# Sequential edits to a nanobody against a bacterial integron cassette protein

## Starting design and binding mode

The target is an integron cassette protein from bacteria, and the binder is a nanobody of 116 residues. Both structures and outcomes here are computed by models, not measured at the bench.

Target sequence: MNSKKPGASISPVEVVQIFGDGLQIRTHQGEFFLSYDDFPWFLDAPVGALRNVEEPAPGHFHWPELDVDLTDEMLAHPERFPLKSRL

Starting binder sequence: QVQLVESGGGLVQPRGSLRLSCAASGFTIRYAIVSWYRQAPGKEREMVSTIRIRRGITNYSDSVKGRFTISRDNAKNTVYLHMNSLKPEDTAVYYCNADKGFRNPWGQGTQVTVSS

Here is the predicted structure of the unmutated complex.
């Protein structure tokens, strides 16, 4: 079988560490700190759900237990994607 | 497929009440930020209320504060907007939006009309 079909994930995206104010993730492009201020979907999520991240397509990341979808651009440039909440 | 459906709009008299529903399918709202917006004829769409579902943290525009209440029911995958003390200026199409990061689905809207 000479197919180059990937498994469930096509890259080794992983959550490196979880801090009180955010999480550090590693992607093909490097490591990123995702603060809960910029990425509020992760605040108070279970550790197992936070660690369960996939890259179903290059530069597209999905947390299946949270139904959160992020892109490379959002990780590197959260200022381009301001939260719609006016809190 | 990912979908939001608003319901519960209608014609109501001033000082009346309505409850709008925003039902999600194809995804969980549990970790989302869900907002209600409204758009009156000839006006720009404006945010009415928002809820960070996980924490239950809510916010309201000044024009509805004290009259409207946003709530969620995670078991039904649904967000509500309880509207009380309705005024003619509340007449608009009401939309819900779920912020899940890259994908931010919108509902089709539900019409609320407060008779003058």
């Amino acid at each position: 079988m000479n197919s180059k079909k990937p498994g469930a994930s096509i890259s080794p995206v992983e959550v490196v560490q979880i801090f009180g104010d955010g999480l550090q993730i590693r992607t093909h492009q490097g490591e990123f700190f995702l603060s809960y201020d910029d990425f509020p979907w992760f605040l108070d999520a279970p550790v197992g759900a936070l660690r369960n991240v996939e890259e179903p397509a290059p530069g597209h990341f999905h947390w299946p237990e949270l139904d959160v979808d992020l892109t490379d651009e959002m990780l590197a440039h959260p200022e381009r994607f301001p939260l719609k909440s006016r809190l | 497929q990912v979908q939001l459906v608003e319901s519960g709009g209608g014609l109501v008299q001033p000082r009346g009440s309505l409850r709008l529903s925003c039902a999600a399918s194809g995804f969980t709202i549990r970790y989302a930020i869900v907002s209600w917006y409204r758009q009156a004829p000839g006006k720009e769409r404006e945010m009415v209320s928002t809820i960070r579902i996980r924490r239950g943290i809510t916010n309201y525009s000044d024009s509805v504060k004290g009259r409207f209440t946003i709530s969620r029911d995670n078991a039904k995958n649904t967000v509500y907007l309880h509207m009380n003390s309705l005024k003619p200026e509340d007449t608009a199409v009401y939309y819900c939006n779920a912020d899940k990061g890259f994908r931010n689905p919108w509902g089709q809207g539900t019409q609320v009309t407060v008779s003058s």

Numbering runs sequentially along each chain and does not follow an antibody scheme. In the modelled complex, all three of the binder's complementarity-determining loops meet the target. From CDR1, Phe27 and Thr28 lie against target Asp67, Tyr31 covers target Ala45, Pro46 and Leu66, and Ile33 touches target Pro40. In CDR2, Arg54 and Arg55 gather around target Asp44, where Arg55 forms a salt bridge. CDR3 runs beside a target strand: the backbones of Lys100 and Phe102 both hydrogen-bond to the backbone of target Asp69, the Lys100 side chain forms a salt bridge with the same residue, and the Phe102 ring rests on target His60, Asp69 and Thr71. Asp99 offers a backbone hydrogen bond to target Trp41. Each mutant below is compared with the working design, which at first is this one.

## 1. R54Y and F102L

Should R54Y and F102L be made together, recognition of the target is predicted to deteriorate, so the working design stays as it is. In CDR2, Arg54 hydrogen-bonds through its side chain to the backbone of target Asp44; Tyr54 loses that bond and leans on Asp44 and Pro46 instead. In CDR3, Leu102 keeps the backbone pairing with target Asp69 and reaches Met74, but gives up His60. A likely reason is that neither replacement fully makes up for the polar or aromatic contact it removes, though the pair cannot be separated.

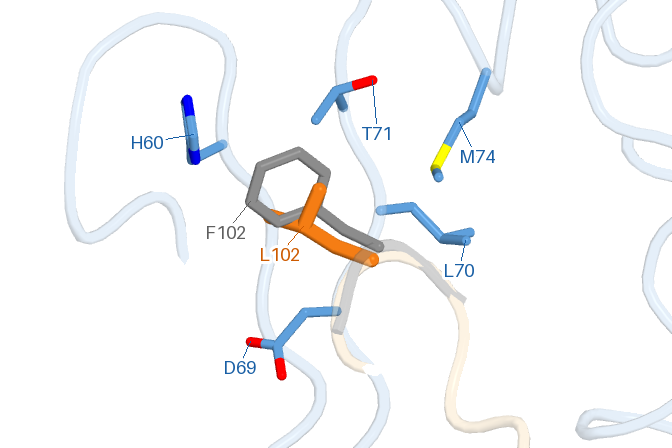
Close-up of F102L, with the old side chain in gray, the new one in orange and target residues His60, Asp69, Leu70, Thr71 and Met74 in blue. Dashes in these pictures mark polar contacts in a single prediction; the discussion ignores those that don't recur across predictions.

## 2. Y31R and G101S

Entry — Y31R with G101S, binder against the target: a large predicted regression from the working design, which is kept. Tyr31, in CDR1, covers target Ala45, Pro46 and Leu66. Gly101, in CDR3, sits close to Trp41, Asp69, Leu70 and Met74 with only slight contact. The model settles on no reliable placement for the mutant, so its new contacts cannot be read. Perhaps a charged chain suits the largely nonpolar patch under Tyr31 poorly, but the serine may share the blame.

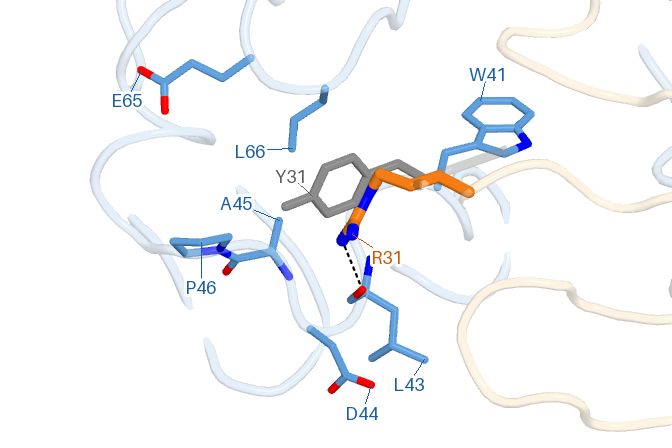
Close-up of Y31R, with target residues Trp41, Leu43, Asp44, Ala45, Pro46, Glu65 and Leu66.

## 3. Y31I and A32H

The mutant carrying Y31I and A32H behaves in the model as a severely compromised binder, and it is set aside. The edits are neighbours in CDR1. Tyr31 spreads over target Ala45, Pro46 and Leu66, while Ala32 only grazes Trp41. Again the predicted pose is too uncertain to show what replaces these contacts. Isoleucine is nonpolar but lacks the aromatic ring, which may matter here; the histidine's share is unknown.

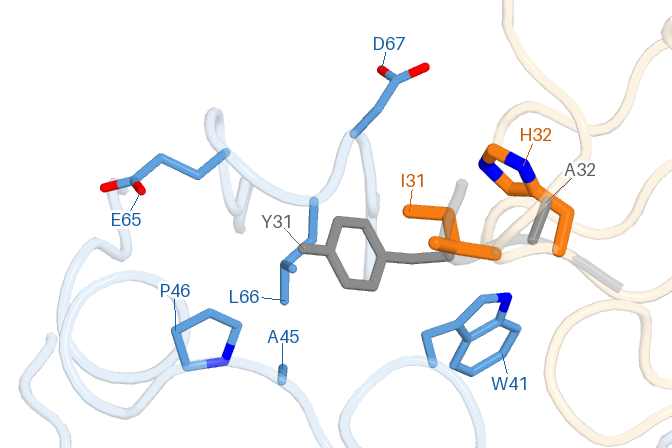
Close-up of Y31I and A32H, with target residues Trp41, Ala45, Pro46, Glu65, Leu66 and Asp67.

## 4. D99K

Should D99K be made, recognition of the target is predicted to deteriorate sharply, and the edit is not carried forward. Asp99, in CDR3, rests on target Trp41 and hydrogen-bonds to it through its own backbone. A backbone bond does not in itself require an aspartate, so the listed contacts do not explain the size of the drop, and the mutant's pose is unreliable. The reversal of charge, with target Lys84 in the neighbourhood, is a plausible cause.

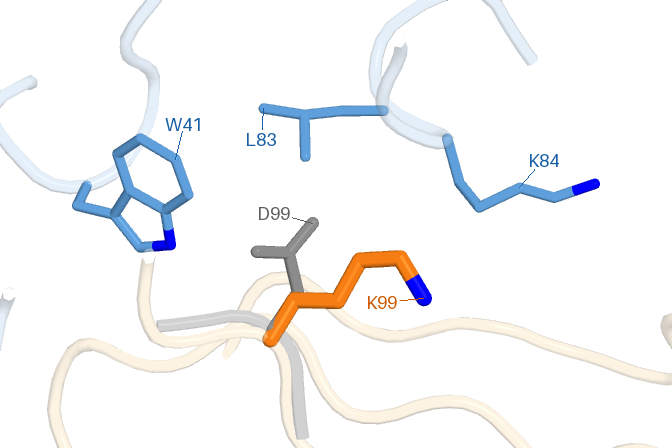
Close-up of D99K, with target residues Trp41, Leu83 and Lys84.

## 5. R52I and N104D

Entry — R52I with N104D, binder against the target: a predicted regression from the working design, which remains in place. Arg52, in CDR2, makes only marginal contact with target Pro40 and Leu83; Ile52 settles on Ser85. Asn104, in CDR3, has no steady partner, whereas Asp104 gains a salt bridge with target Lys84. Elsewhere, Thr28 loses both its contact with target Asp67 and its backbone hydrogen bond there. The contacts show gains as well as losses and do not explain the result clearly.

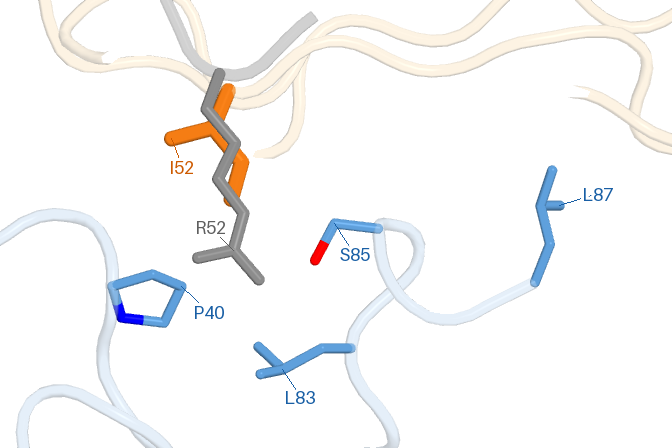
Close-up of R52I, with target residues Pro40, Leu83, Ser85 and Leu87.

## 6. D99Q and G101A

The mutant with D99Q and G101A behaves in the model as a badly compromised binder, so the working design is unchanged. Both edits fall in CDR3, where Asp99 meets target Trp41 and Gly101 sits in light contact with Trp41, Asp69, Leu70 and Met74. No dependable pose emerges for the new side chains. Glutamine is close to aspartate in polarity but carries no charge, which may count against it; the added methyl group at position 101 could also contribute.

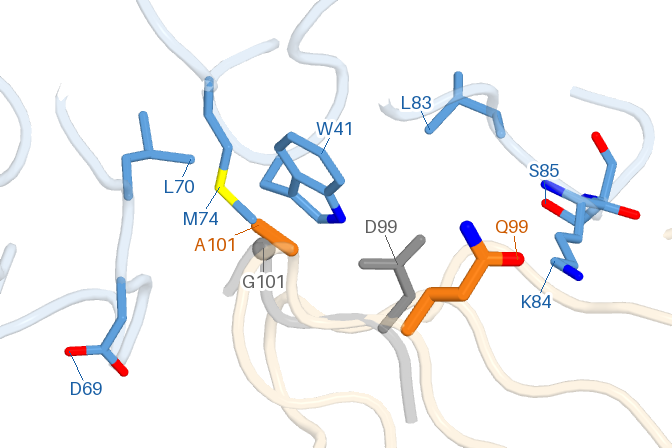
Close-up of D99Q and G101A, with target residues Trp41, Asp69, Leu70, Met74, Leu83, Lys84 and Ser85.

## 7. F27Y and Y31M

Should F27Y and Y31M be made, recognition of the target is predicted to deteriorate by a wide margin, and neither edit is retained. Phe27 touches target Asp67 at one end of CDR1, and Tyr31 covers target Ala45, Pro46 and Leu66 at the other. The mutant's placement is not reliable enough to compare contacts. Methionine is nonpolar and flexible but not aromatic, so loss of the Tyr31 ring is a reasonable suspect, though F27Y is not tested separately.

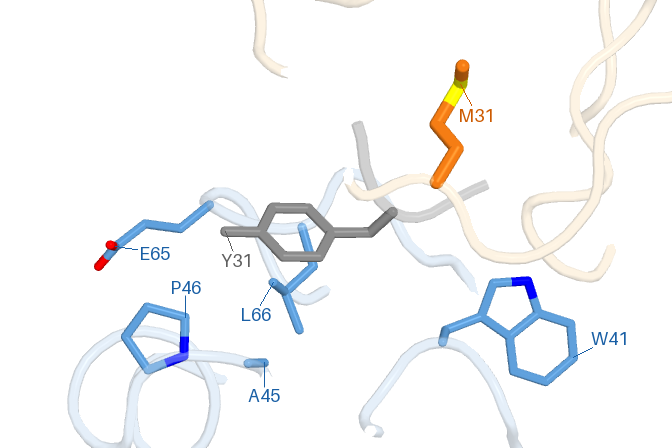
Close-up of Y31M, with target residues Trp41, Ala45, Pro46, Glu65 and Leu66.

## 8. F27M and T28A

Entry — F27M with T28A, binder against the target: no predicted change from the working design, which is kept. Met27 has only a light touch on target Asp67, where Phe27 rests more firmly. Ala28 loses side-chain contact with Asp67 but keeps the hydrogen bond from its backbone. Binder Arg103 meanwhile gains a salt bridge with Asp67, and Lys100 shifts its own salt bridge from Asp69 to Asp67. These gains may offset the thinner CDR1 contact.

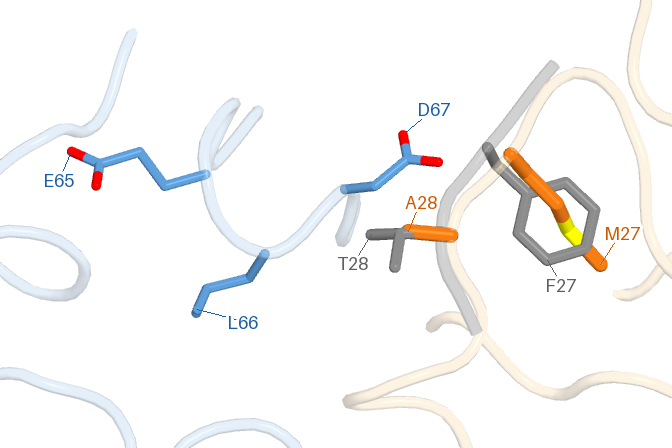
Close-up of T28A and F27M, with target residues Glu65, Leu66 and Asp67.

## 9. Y31R

The Y31R mutant behaves in the model as a compromised binder, and Tyr31 stays. Arg31 still lies on target Ala45 and Leu66 and gains a side-chain hydrogen bond to the backbone of Leu43, but it leaves Pro46. Arg54 also loses its hydrogen bond to the backbone of target Asp44. The new polar bond apparently does not repay the lost aromatic cover. The predicted drop is smaller than when Y31R is paired with G101S, which hints that the serine adds harm of its own.

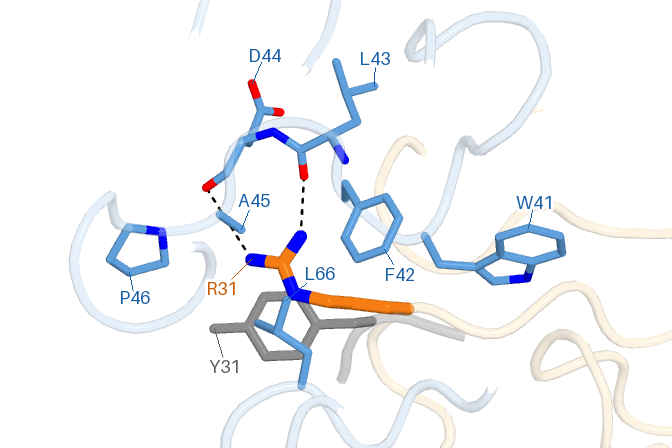
Close-up of Y31R, with target residues Trp41, Phe42, Leu43, Asp44, Ala45, Pro46 and Leu66.

## 10. Y31Q and G101S

Should Y31Q and G101S be made, recognition of the target is predicted to deteriorate greatly, so the working design carries on. The Tyr31 ring covers target Ala45, Pro46 and Leu66, and Gly101 lies near Trp41, Asp69, Leu70 and Met74. The model gives no trustworthy position for either replacement. Glutamine is polar and has no ring, a likely poor match for this patch, but the pairing leaves its separate effect open.

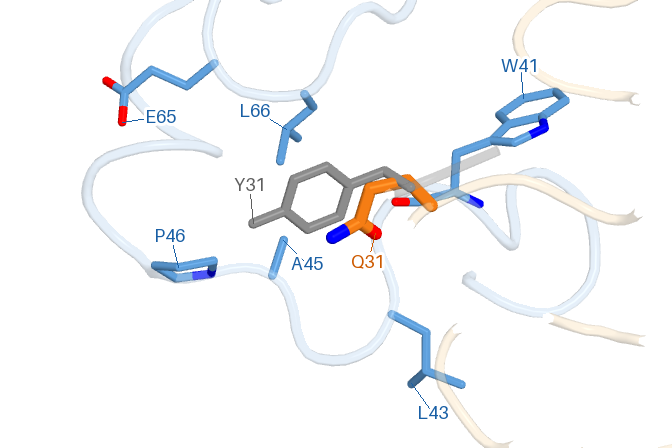
Close-up of Y31Q, with target residues Trp41, Leu43, Ala45, Pro46, Glu65 and Leu66.

## 11. Y31K

Entry — Y31K, binder against the target: a large predicted regression from the working design, which is retained. Tyr31 sits firmly on target Ala45, Pro46 and Leu66; Lys31 makes only weak contact with Trp41, Glu65, Leu66 and Asp67. Thr28 also loses its contact and backbone hydrogen bond with target Asp67. Arg54 finds a new hydrogen bond to the backbone of Trp41, but this does not rescue the prediction. Lysine's charge and lack of a ring probably suit the patch badly.

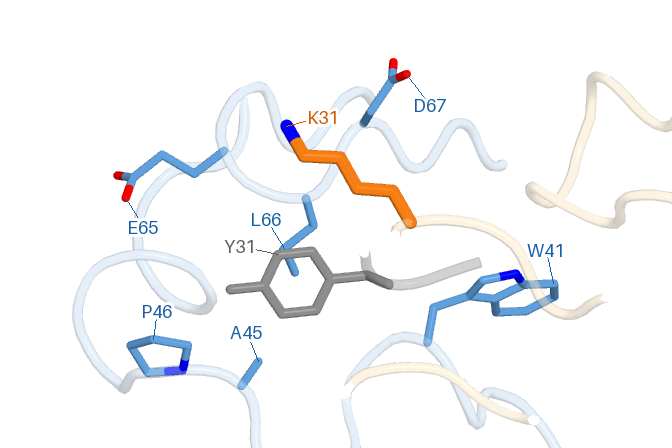
Close-up of Y31K, with target residues Trp41, Ala45, Pro46, Glu65, Leu66 and Asp67.

## 12. F102Y

The F102Y mutant behaves in the model as an improved binder and becomes the working design. Phe102, in CDR3, rests on target His60, Asp69 and Thr71. Tyr102 keeps all three and extends to Leu70 and Met74, while its backbone pairing with Asp69 persists. Away from the edit, Met47 loses its contact with target Arg86. The likely benefit is that tyrosine retains the aromatic ring while covering more of the surface.

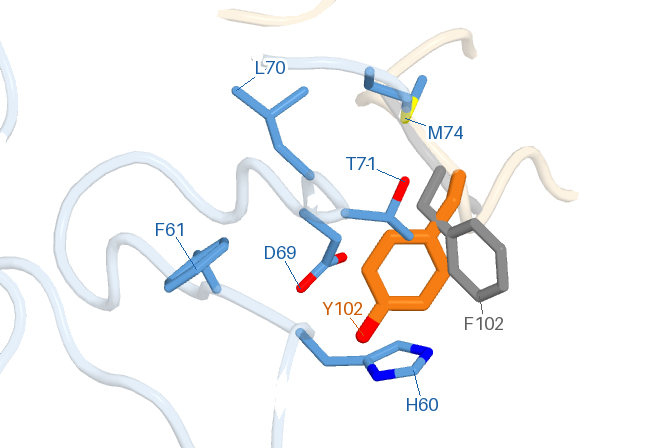
Close-up of F102Y, with target residues His60, Phe61, Asp69, Leu70, Thr71 and Met74.

## 13. K100H and Y102V

Should K100H and Y102V be made, recognition of the target is predicted to deteriorate severely, and the working design keeps Lys100 and Tyr102. His100 retains a side-chain hydrogen bond to the backbone of target Asp67 and the backbone pairing with Asp69, but loses the salt bridge with Asp69. Val102 keeps its backbone pairing too, yet no longer reaches His60 or Thr71. Loss of a salt bridge and of an aromatic ring together plausibly accounts for the drop, without showing which matters more.

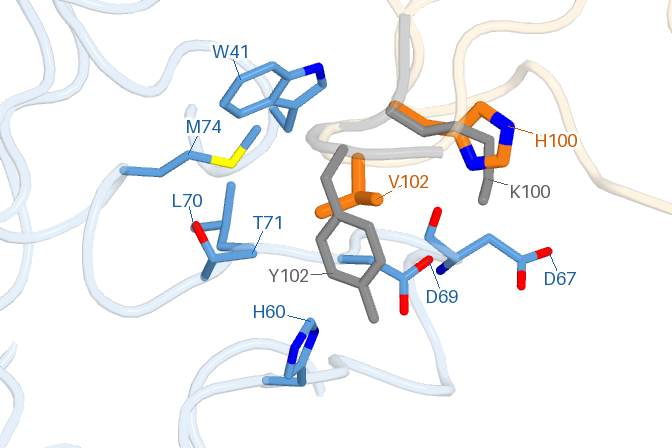
Close-up of Y102V and K100H, with target residues Trp41, His60, Asp67, Asp69, Leu70, Thr71 and Met74.

## 14. Y102G and N104Q

Entry — Y102G with N104Q, binder against the target: a predicted regression from the working design, which stands. Gly102 preserves only the backbone pairing with target Asp69; the side-chain contacts with His60, Asp69, Leu70, Thr71 and Met74 vanish. Gln104 gains a hydrogen bond to target Lys84, where Asn104 has only a faint contact. The likeliest explanation is that one new polar bond does not compensate for a missing ring.

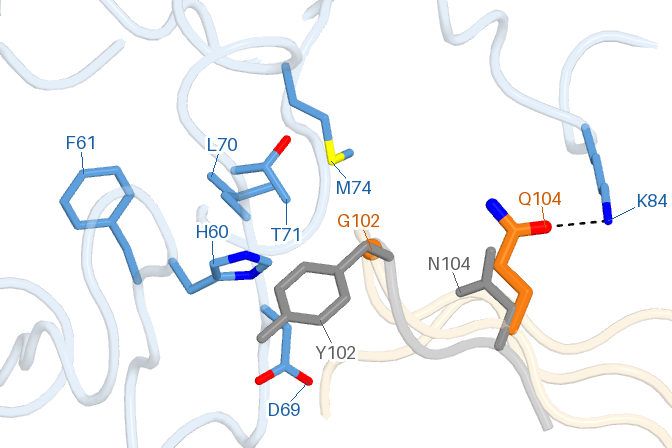
Close-up of Y102G and N104Q, with target residues His60, Phe61, Asp69, Leu70, Thr71, Met74 and Lys84.

## 15. F27M and D99E

The mutant with F27M and D99E behaves in the model as an improved binder, and both edits enter the working design. Met27 again touches target Asp67 only lightly. Glu99 keeps the backbone hydrogen bond to Trp41, while its side chain now contacts Leu83 and Lys84 and hydrogen-bonds to Ser85 and to the backbones of Lys84 and Ser85. Glutamate keeps the negative charge on a longer chain, which may explain the new reach. The edits are not separated, so the gain belongs to the pair.

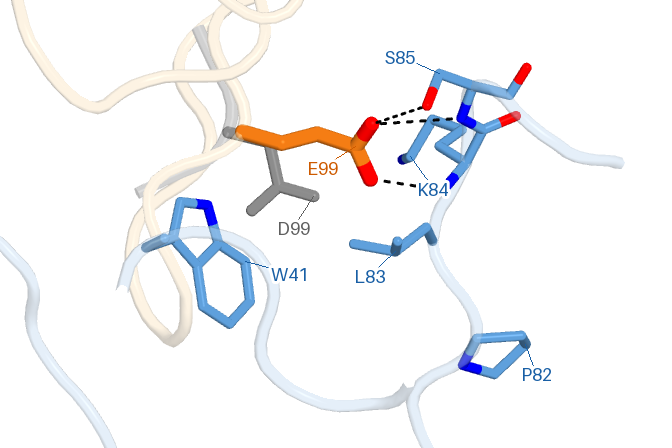
Close-up of D99E, with target residues Trp41, Pro82, Leu83, Lys84 and Ser85.

## 16. R54H and R103K

Should R54H and R103K be made, recognition of the target is predicted to improve, and the working design takes up both. His54 keeps the side-chain hydrogen bond to the backbone of target Asp44 and rests against that residue. In CDR3, Arg103 forms a salt bridge with Asp69, whereas Lys103 engages both Asp67 and Asp69. Thr28 and Asn104 also gain hydrogen bonds, to Asp67 and Lys84. A positive charge shared between two acids is a plausible contributor, but neither edit is isolated.

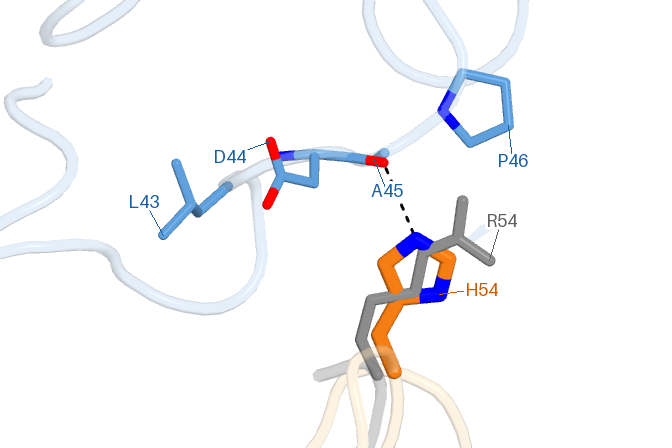
Close-up of R54H, with target residues Leu43, Asp44, Ala45 and Pro46.

## 17. K100I and G101K

Entry — K100I with G101K, binder against the target: a large predicted regression from the working design, which is unchanged. Lys100 now forms a salt bridge with target Asp67, hydrogen-bonds to the backbones of Leu66 and Asp67, and lies against Trp41 and Val68. Isoleucine can supply neither the charge nor the hydrogen bonds, a probable cause of the loss. Lysine at position 101 may also be too bulky, but the mutant's pose is too uncertain to tell.

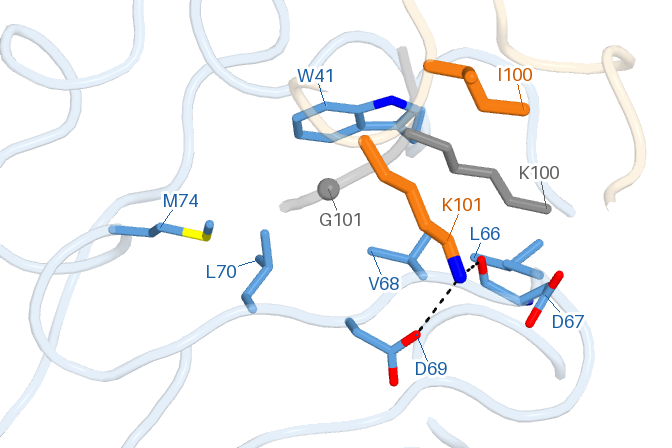
Close-up of G101K and K100I, with target residues Trp41, Leu66, Asp67, Val68, Asp69, Leu70 and Met74.

## 18. Y31I

The Y31I mutant behaves in the model as a heavily compromised binder, so Tyr31 remains. Ile31 touches target Trp41 and Leu66 but abandons Ala45 and Pro46. Nearby, His54 loses its contact and hydrogen bond with Asp44, and Arg55 loses some of its contact there. Isoleucine is nonpolar, so greasiness alone seems not to be enough; the broader aromatic side chain appears to matter.

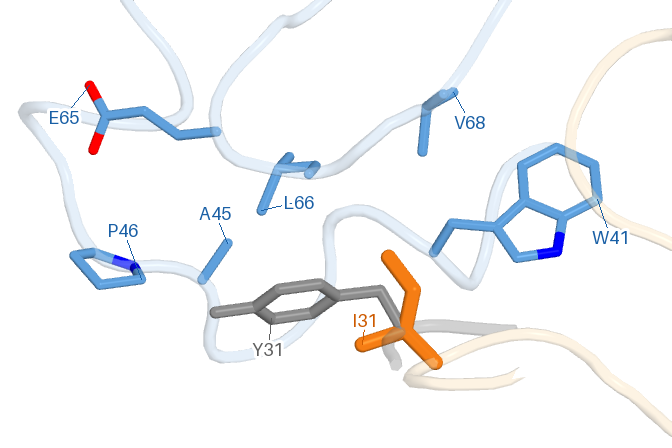
Close-up of Y31I, with target residues Trp41, Ala45, Pro46, Glu65, Leu66 and Val68.

## 19. G101N

Should G101N be made, recognition of the target is predicted to deteriorate markedly, and Gly101 is kept. Asn101 has only faint contact with target Trp41, Asp69 and Leu70, much as glycine does. The losses lie around it: Glu99 gives up its backbone hydrogen bond to Trp41, Tyr102 its backbone pairing with Asp69, and His54 its bond to the backbone of Asp44. A side chain at this position probably disturbs how CDR3 settles.

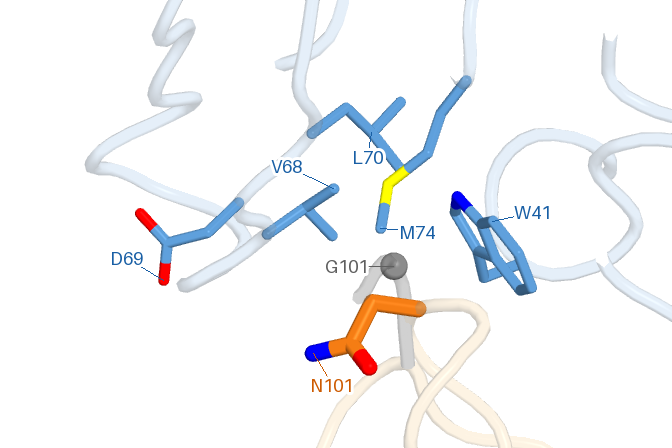
Close-up of G101N, with target residues Trp41, Val68, Asp69, Leu70 and Met74.

## The final design

The overall best is the working design reached with R54H and R103K. It differs from the start by F27M, R54H, D99E, F102Y and R103K, and is predicted to be a far better binder than the starting design.

Final binder sequence: QVQLVESGGGLVQPRGSLRLSCAASGMTIRYAIVSWYRQAPGKEREMVSTIRIHRGITNYSDSVKGRFTISRDNAKNTVYLHMNSLKPEDTAVYYCNAEKGYKNPWGQGTQVTVSS

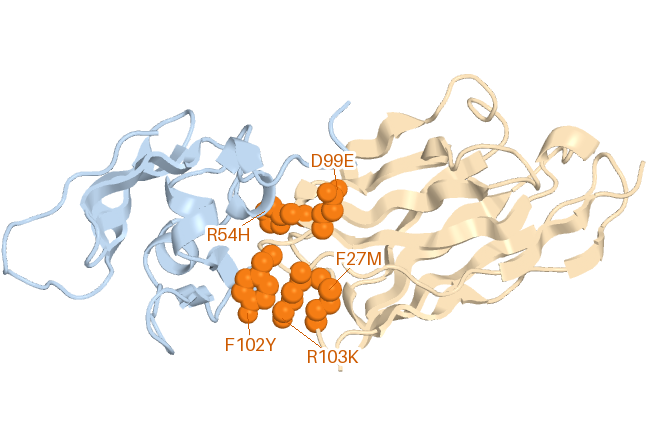
The whole final complex, with the target in pale blue, the binder in pale orange and the side chains that differ from the start as orange spheres.

## What this target wants from a binder

The predictions favor an aromatic anchor at each end of the interface. At position 31, tyrosine covers target Ala45, Pro46 and Leu66; arginine, lysine and isoleucine are each predicted to be worse on their own, and methionine and glutamine fall within losing pairs. At position 102, tyrosine is favored over phenylalanine in a direct comparison, while leucine, valine and glycine appear only in losing pairs.

Between these anchors, the target's acidic residues favor positive charge. Lys100 and Lys103 meet Asp67 and Asp69, and Arg55 meets Asp44. Replacing Lys100 with histidine or isoleucine accompanies large predicted losses, though always beside another edit. At position 54, a side chain that can hydrogen-bond to the backbone of Asp44 looks useful, but histidine and tyrosine are tested only in pairs.

Position 99 favors an acid, with glutamate's longer chain reaching Lys84 and Ser85. Lysine there is predicted to be much worse, and glutamine shares a losing pair. Position 101 favors glycine: asparagine alone brings a large predicted loss, and serine, alanine and lysine all sit in losing pairs.

Positions 27 and 28 seem more tolerant, since F27M with T28A leaves the prediction unchanged. Position 104 stays unresolved, because its new contacts with Lys84 come only in losing pairs. The broader caution is that an added polar contact does not reliably repay a lost aromatic one.